Redesigning a minibinder for an AraC family regulator

The target is an AraC family transcriptional regulator from Eubacterium limosum, possibly just one domain of it.

Target sequence: MHYEITELSPRTITGITARNNNFSPGSAEVIGGLWQQLYNGVYLGIPDKVNSRTIALYNHYESDEKGDYDITVGCETAPSAPLPQGLSVQTIPGGRYARFRVQGDVQSAVTDFWQALWQLPLDRRFEADFEEYTGTDPQNMTIDIYISLR

Starting binder sequence: SRERVEKYLRIMRELMREFSGDPSLSDALENGYEAIKSADADDEEAAAMINLMWQFAGRKSPRQREELKEFLRQQ

Computed backbone of the complex, before any changes:
């Protein structure tokens, strides 16, 4: 897998959050349900988006990929953006990240990425990892995936 | 642009007609169509809504996904 080390400034994410665990029954349905809610009214209701891109943010890890974590789907917003009832605000902390550029069909490309990432000897911080969805063709999306590093 | 938003709305309306026999997909398309209009979404937001809808269609069935894919190619 090809990646670049990059330093990020903090970014503010507004969206909908759920607690998840990859090894629990229904874990995929938790994530899918957030994306469904984003479509069914949340996306267009997020105020002060800095761009149109959607973001999936994984943070508040109990431990590593085997433990509980928070998943938020939403958009980057201005730090001063108001917070609608029912939504949450999260911060992507500044620091070192490995940036992967993933291209392809949105569902398979992301699944294949995570499976490959687990086999990569990367010094992960488990602080905040996020997917940023770009492009207008869902069969050939570009998804930038940022993995926090120690 | 306003022209691109109108194109996306036409695509959603055509999809609503094509998939009228599947209420879960047809209802989702109608909700998205009305949301884009009532929010006065710009072209980038409308494109994002189409991408979000695509994620749901792909999860419903492989056949419906291929039909949707073919329809979008023609637009």
């Amino acid at each position: 897998m090809h990646y670049e080390i990059t330093e990020l400034s903090p970014r503010t994410i507004t969206g909908i959050t759920a607690r998840n665990n990859n090894f629990s029954p229904g874990s995929a349905e938790v994530i899918g349900g957030l994306w469904q809610q984003l479509y069914n009214g949340v996306y267009l209701g997020i105020p002060d988006k800095v761009n149109s891109r959607t973001i999936a943010l994984y943070n508040h890890y109990e431990s590593d990929e085997k433990g509980d974590y928070d998943i938020t789907v939403g958009c980057e917003t201005a730090p001063s953006a108001p917070l609608p009832q029912g939504l949450s605000v999260q911060t992507i902390p500044g620091g070192r990240y490995a940036r992967f550029r993933v291209q392809g069909d949105v569902q398979s490309a992301v699944t294949d990425f995570w499976q490959a990432l687990w086999q990569l000897p990367l010094d992960r911080r488990f602080e905040a990892d996020f997917e940023e969805y770009t492009g207008t063709d869902p069969q050939n999306m570009t998804i930038d995936i940022y993995i926090s590093l120690r | 642009s306003r022209e691109r938003v109108e194109k996306y709305l036409r695509i959603m309306r055509e999809l609503m007609r094509e998939f009228s026999g599947d209420p879960s997909l047809s209802d989702a398309l109608e909700n998205g169509y009305e949301a884009i209009k009532s929010a006065d979404a710009d072209d980038e937001e409308a494109a994002a809504m189409i991408n979000l809808m695509w994620q749901f269609a792909g999860r419903k069935s492989p056949r419906q996904r291929e039909e949707l894919k073919e329809f979008l190619r023609q637009q």

All structures and binding outcomes here are computed, not measured.

The first trial makes four substitutions in the binder: lysine in place of Asn31, valine in place of Asn51, tyrosine in place of Trp54 and lysine in place of Arg65. Predicted affinity rises. On helix 3, Val51 gives up a hydrogen bond to the backbone of target Gly135 but adds Thr136 and Pro138 to its contact with Met141. Tyr54 stays against target Pro138 and Gln139, reaches Val106 and hydrogen-bonds to Asp105. Lys65 keeps the salt bridge to that aspartate and bonds to target Gln107, while Lys31 makes no lasting contact. The credit cannot be divided, and all four enter the reference, the best design so far.

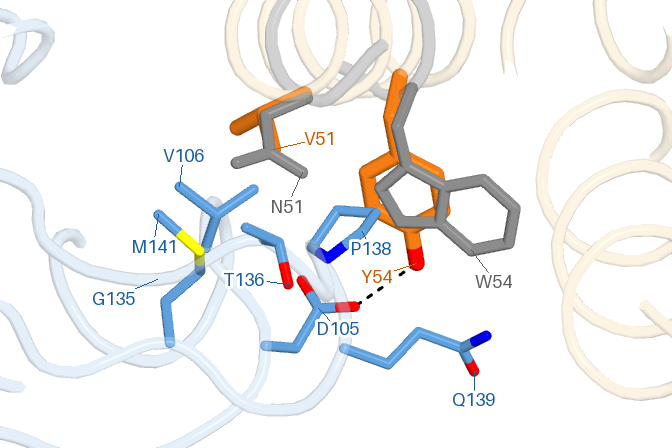
Tyrosine replacing Trp54 and valine replacing Asn51 near target Asp105, Pro138 and Met141, with old side chains gray, new ones orange and target residues blue. The close-ups each come from a single predicted structure, whose polar contacts are dashed; some don't hold up in repeat predictions, and the text doesn't count them.

The second trial puts alanine in place of Tyr8 and tyrosine in place of Arg59, and predicted affinity rises again. Position 8 loses only a faint contact with target Thr136. Arg59, on helix 3, merely grazed the target, whereas the tyrosine lies against its Ala28, Ile31, Gly32, Trp35 and Gln107. A flat ring plausibly suits this largely nonpolar patch, though it is not tested alone. Both substitutions are kept.

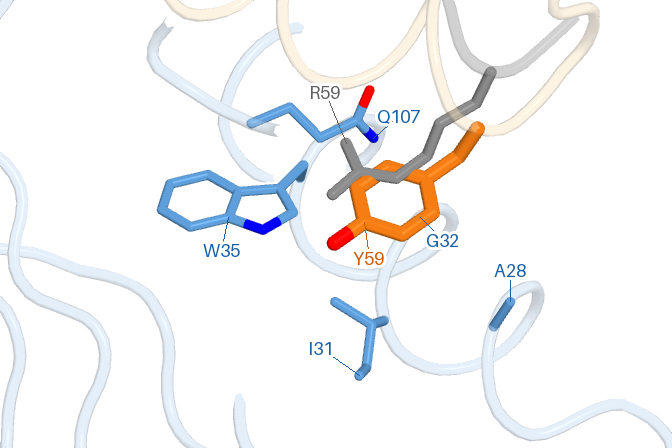
Tyrosine replacing Arg59, with target Ala28, Ile31, Gly32, Trp35 and Gln107.

With arginine in place of Gly32 and methionine in place of Leu52, the third trial sees predicted affinity fall sharply. No reliable bound arrangement emerges, so only the old contacts offer clues. Leu52 nestles among target Trp35, Leu38, Tyr39 and Tyr43, and Gly32 on helix 2 skims Tyr39. Arginine may be too bulky, or methionine a poorer fit. Neither is kept.

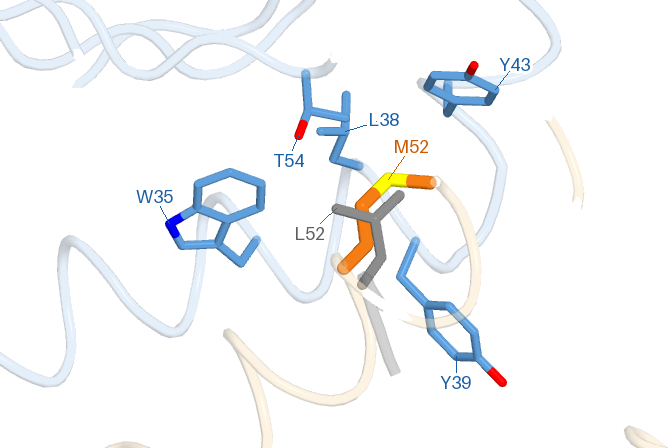
Methionine replacing Leu52, with target Trp35, Leu38, Tyr39, Tyr43 and Thr54.

The fourth trial tests phenylalanine in place of Lys60, in a binder loop. Predicted affinity rises. The lysine just brushed target Gln36 and the phenylalanine has no consistent partner, so its own contacts do not explain the gain. Elsewhere, binder Gly32 and Tyr54 gain backbone hydrogen bonds with target Tyr39 and Gln107 respectively, while Tyr59 leaves the target's Ala28, Ile31 and Gly32. Phe60 joins the reference.

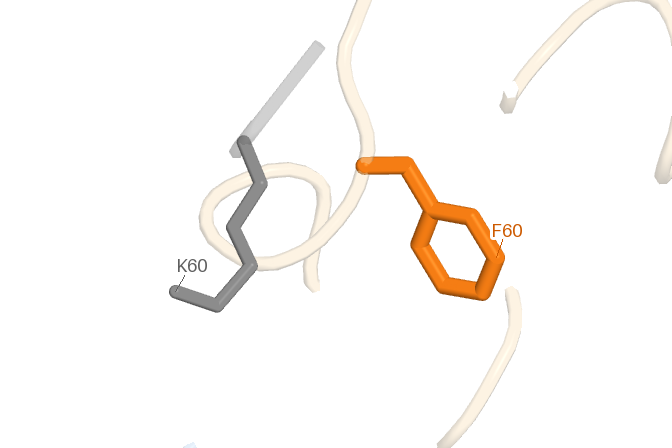
Phenylalanine replacing Lys60, with the old binder overlaid on the new pose and no target residue near enough to draw.

Isoleucine in place of Gln55 and valine in place of Phe56 make up the fifth trial, in which predicted affinity falls. Ile55 retains target Trp35 and Val106 and adds Tyr133. Val56 still meets target Gln36 and Tyr39 and adds Trp35, but binder Tyr59 loses its hold on Gln36. Touching more residues need not mean fitting better, and a small valine probably covers less surface than a ring. The pair is dropped.

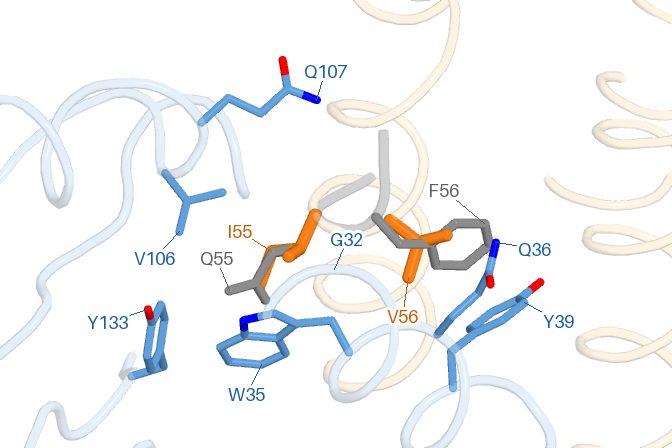
Isoleucine replacing Gln55 and valine replacing Phe56, with target Trp35, Gln36, Tyr39, Val106 and Tyr133.

The sixth trial combines glutamate in place of Ser24, serine in place of Ala28, isoleucine in place of Leu52 and valine in place of Phe56. Predicted affinity falls here too. Position 24 stays off the interface, and Ser28 preserves a backbone hydrogen bond to target Tyr39. Ile52 keeps the leucine's neighbors and adds target Thr54, but Val56 loses Tyr39. The valine, shared with the previous trial, is a suspect, and the reference stands.

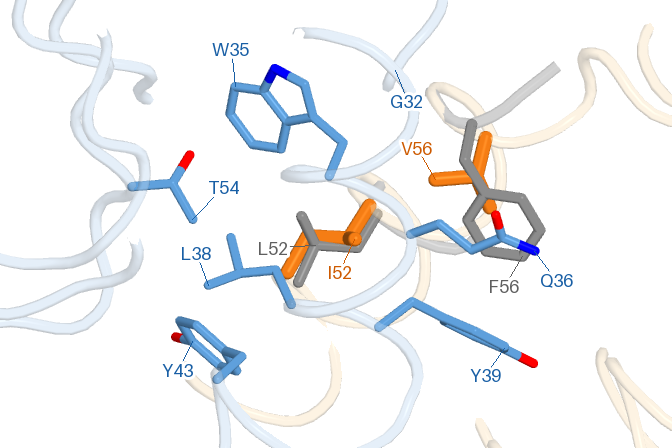
Isoleucine replacing Leu52 and valine replacing Phe56, with target Trp35, Gln36, Leu38, Tyr39 and Tyr43.

In the seventh trial, tyrosine goes in place of Glu44, phenylalanine in place of Met53, threonine in place of Tyr59 and serine in place of Lys65. Predicted affinity falls steeply, and the modelled complex is too uncertain to read. In the reference, Glu44 grazes target Ser52, Met53 leans on Tyr39, and Tyr59 and Lys65 hydrogen-bond to Gln36 and Gln107 respectively. The shorter replacements may not reach, and the new rings may crowd their neighbors. None is retained.

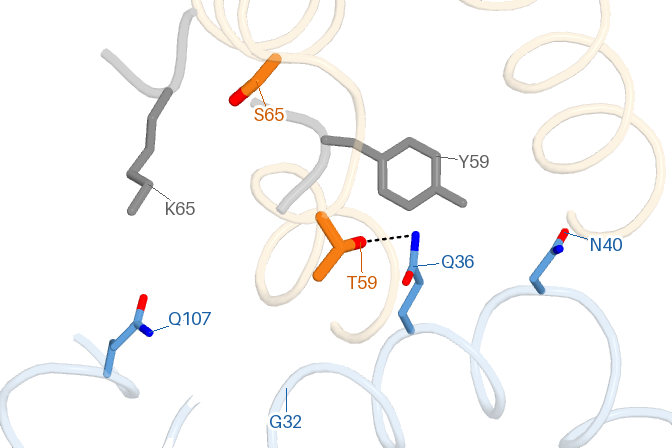
Threonine replacing Tyr59 and serine replacing Lys65, with target Gly32, Gln36, Asn40 and Gln107.

The eighth trial places methionine at Ile36 and tryptophan at Tyr54, leaving predicted affinity about the same. Met36, on helix 2, settles against target Leu44, which isoleucine scarcely reached. Trp54 loses target Asp105 but keeps Val106, Gln107, Pro138 and Gln139. Either large ring seems acceptable here, although gains and losses could be cancelling. The reference is unchanged.

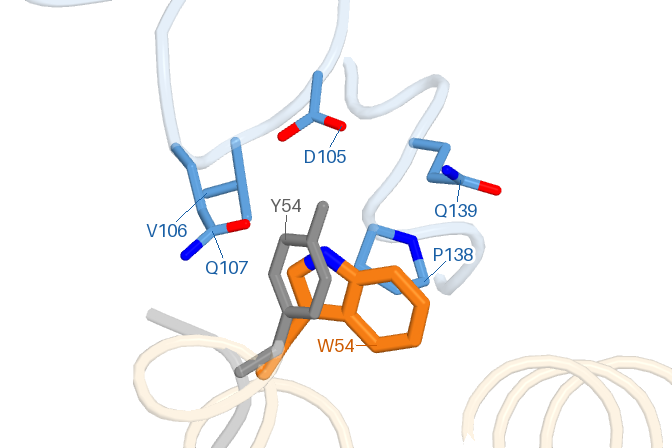
Tryptophan replacing Tyr54, with target Asp105, Val106, Gln107, Pro138 and Gln139.

The ninth trial brings serine in place of Leu29, glycine in place of Ala48, leucine in place of Val51 and serine in place of Tyr54. Predicted affinity falls a long way. Ser29 loses a faint contact with target Tyr39, and Gly48 hardly reaches Tyr43, where alanine sat snugly. Leu51 holds only target Met141, and Ser54 only Pro138. Lost nonpolar contact is a likely cause, and glycine may also loosen helix 3. All four are discarded.

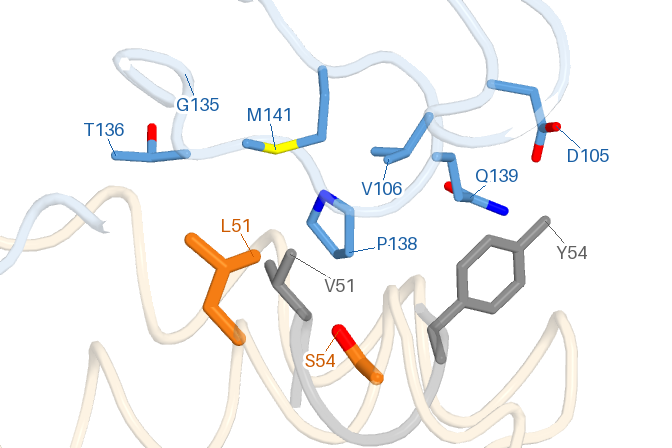
Serine replacing Tyr54 and leucine replacing Val51, with target Asp105, Val106, Thr136, Pro138 and Met141.

Serine in place of Ala28 is the tenth trial's only substitution. Predicted affinity holds roughly steady. The new residue hydrogen-bonds to target Gln36, and the backbone bond to Tyr39 passes to binder Leu29. Binder Tyr59, meanwhile, loses its own bond to Gln36, so this looks like an even trade. The reference keeps alanine.

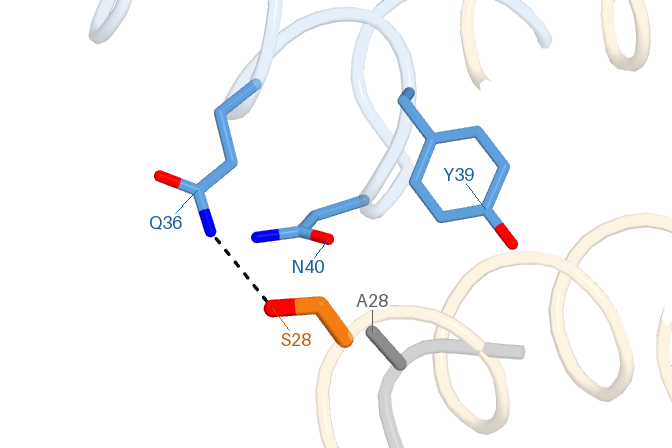
Serine replacing Ala28, with target Gln36, Tyr39 and Asn40.

The eleventh trial uses serine in place of Ala28, isoleucine in place of Gln55 and glutamate in place of Gln74, and predicted affinity rises. Ser28 now hydrogen-bonds to target Gln36 and Asn40 and rests against Tyr39. Ile55 again adds Tyr133 to target Trp35 and Val106, a greasy setting that should suit it. Position 74 stays clear of the target. Since serine alone made little difference, isoleucine is a plausible contributor, but it is not isolated. All three enter the reference.

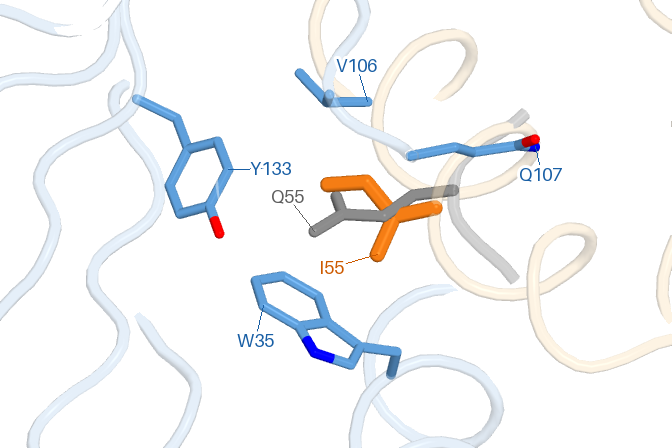
Isoleucine replacing Gln55, with target Trp35, Val106, Gln107 and Tyr133.

For the twelfth trial, alanine goes in place of Ser38 and valine in place of Phe56. The fall in predicted affinity is large. Position 38 has no regular target partner either way. Val56 touches the same target residues as the ring did, Trp35, Gln36 and Tyr39, yet binder Ser28 loses Asn40 and binder Leu52 loses Thr54, hinting at a looser fit. Neither substitution stays.

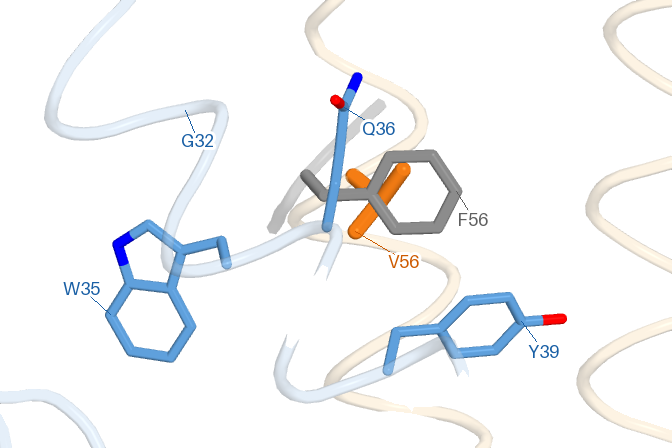
Valine replacing Phe56, with target Gly32, Trp35, Gln36 and Tyr39.

The thirteenth trial tests valine in place of Phe56 by itself, and predicted affinity again falls sharply. Val56 misses target Tyr39, and binder Ser28 loses its bond to Gln36. This substitution is therefore enough to do the damage, and every design carrying it has fared worse. The likely reason is that valine cannot fill the ring's space, and it also suits a helix less well. Phe56 remains.

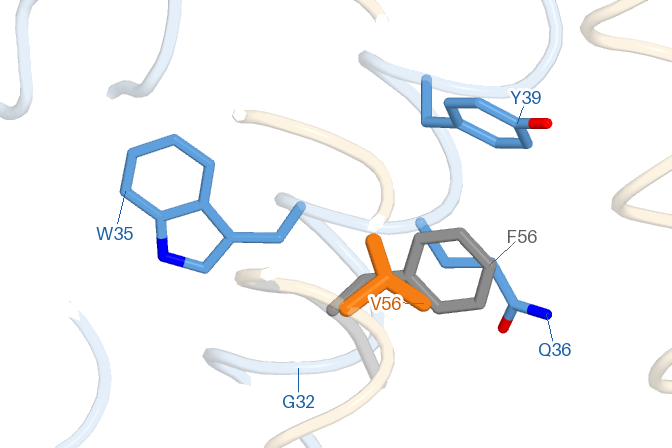
Valine alone replacing Phe56, with target Gly32, Trp35, Gln36 and Tyr39.

Proline in place of Ala41, glutamate in place of Asp43 and aspartate in place of Glu44 form the fourteenth trial. Predicted affinity is essentially unchanged. Pro41, in the loop before helix 3, touches target Leu44 as alanine did. The acidic swaps preserve charge, with position 43 off the interface and position 44 still skimming target Ser52. The reference stays as it is.

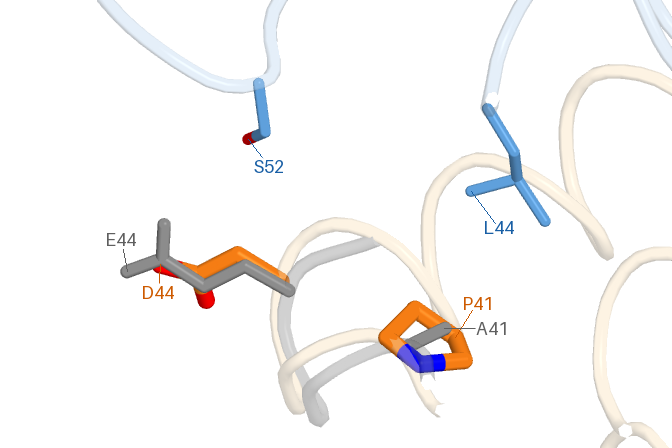
Proline replacing Ala41 and aspartate replacing Glu44, with target Leu44 and Ser52.

The fifteenth trial pairs glutamate in place of Met12 with proline in place of Ala41. Predicted affinity falls heavily. On helix 1, Glu12 trades methionine's nonpolar contact with target Tyr39 for a hydrogen bond, possibly at the cost of burying a charge. Pro41 comes away from target Leu44, and binder Ser28 and Lys31 both lose Asn40. The pair is set aside.

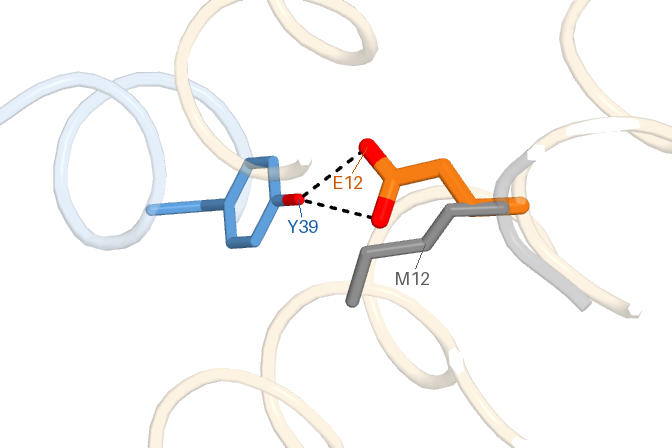
Glutamate replacing Met12 beside target Tyr39, with the old binder overlaid on the new pose.

With only proline in place of Ala41, the sixteenth trial also shows a large fall in predicted affinity. Binder Pro41 and Ala39 both lose target Leu44, and Ser28 and Lys31 again lose Asn40. Glu12 is thus not needed to explain the previous loss. Proline may constrain the loop in a way the neighboring acidic swaps offset in the fourteenth trial, though the contacts do not show how. Ala41 stays.

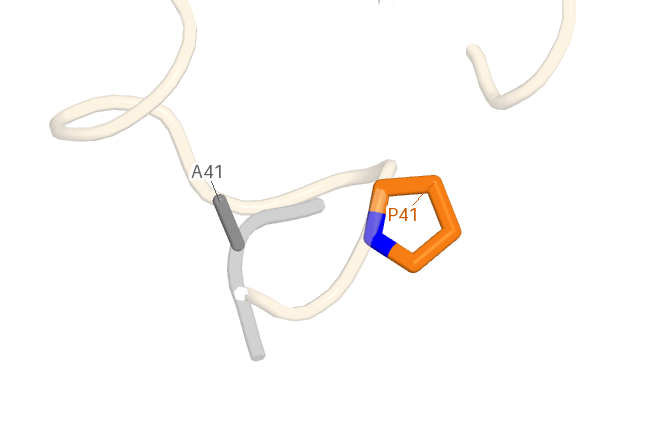
Proline replacing Ala41, with the old binder overlaid on the new pose and no target residue near enough to draw.

The best design overall comes from the eleventh trial. It carries Ala8, Ser28, Lys31, Val51, Tyr54, Ile55, Tyr59, Phe60, Lys65 and Glu74, and its predicted affinity is far above that of the starting binder, with a confidently modelled interface.

Final binder sequence: SRERVEKALRIMRELMREFSGDPSLSDSLEKGYEAIKSADADDEEAAAMIVLMYIFAGYFSPRQKEELKEFLREQ

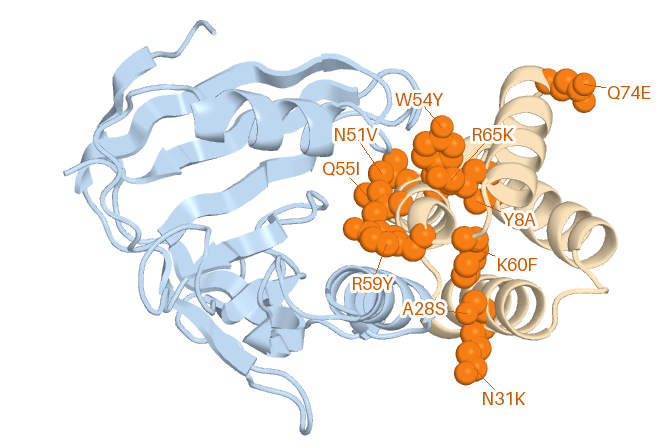
The final complex, with the target pale blue, the binder pale orange and side chains that differ from the start as orange spheres.

For this target, the predictions favor a largely nonpolar face on binder helix 3. Ala48, Met49, Leu52, Met53 and Phe56 cover the patch around target Trp35, Tyr39, Tyr43 and Leu44, with the clearest evidence for the ring at 56. Favored designs also have valine at 51 against target Pro138 and Met141, a large aromatic at 54 between Val106 and Pro138, isoleucine at 55 beside Trp35 and Tyr133, and tyrosine at 59 over Ile31 and Gly32. Polar contacts complete the interface: binder Ser28 bonds to target Gln36 and Asn40, and binder Glu45 pairs with target Lys49.

The predictions argue against valine at 56 and against proline at 41 on its own. Arginine at 32, methionine at 52, glycine at 48 and small polar residues at 54 or 59 also call for caution, although each appears only alongside other substitutions.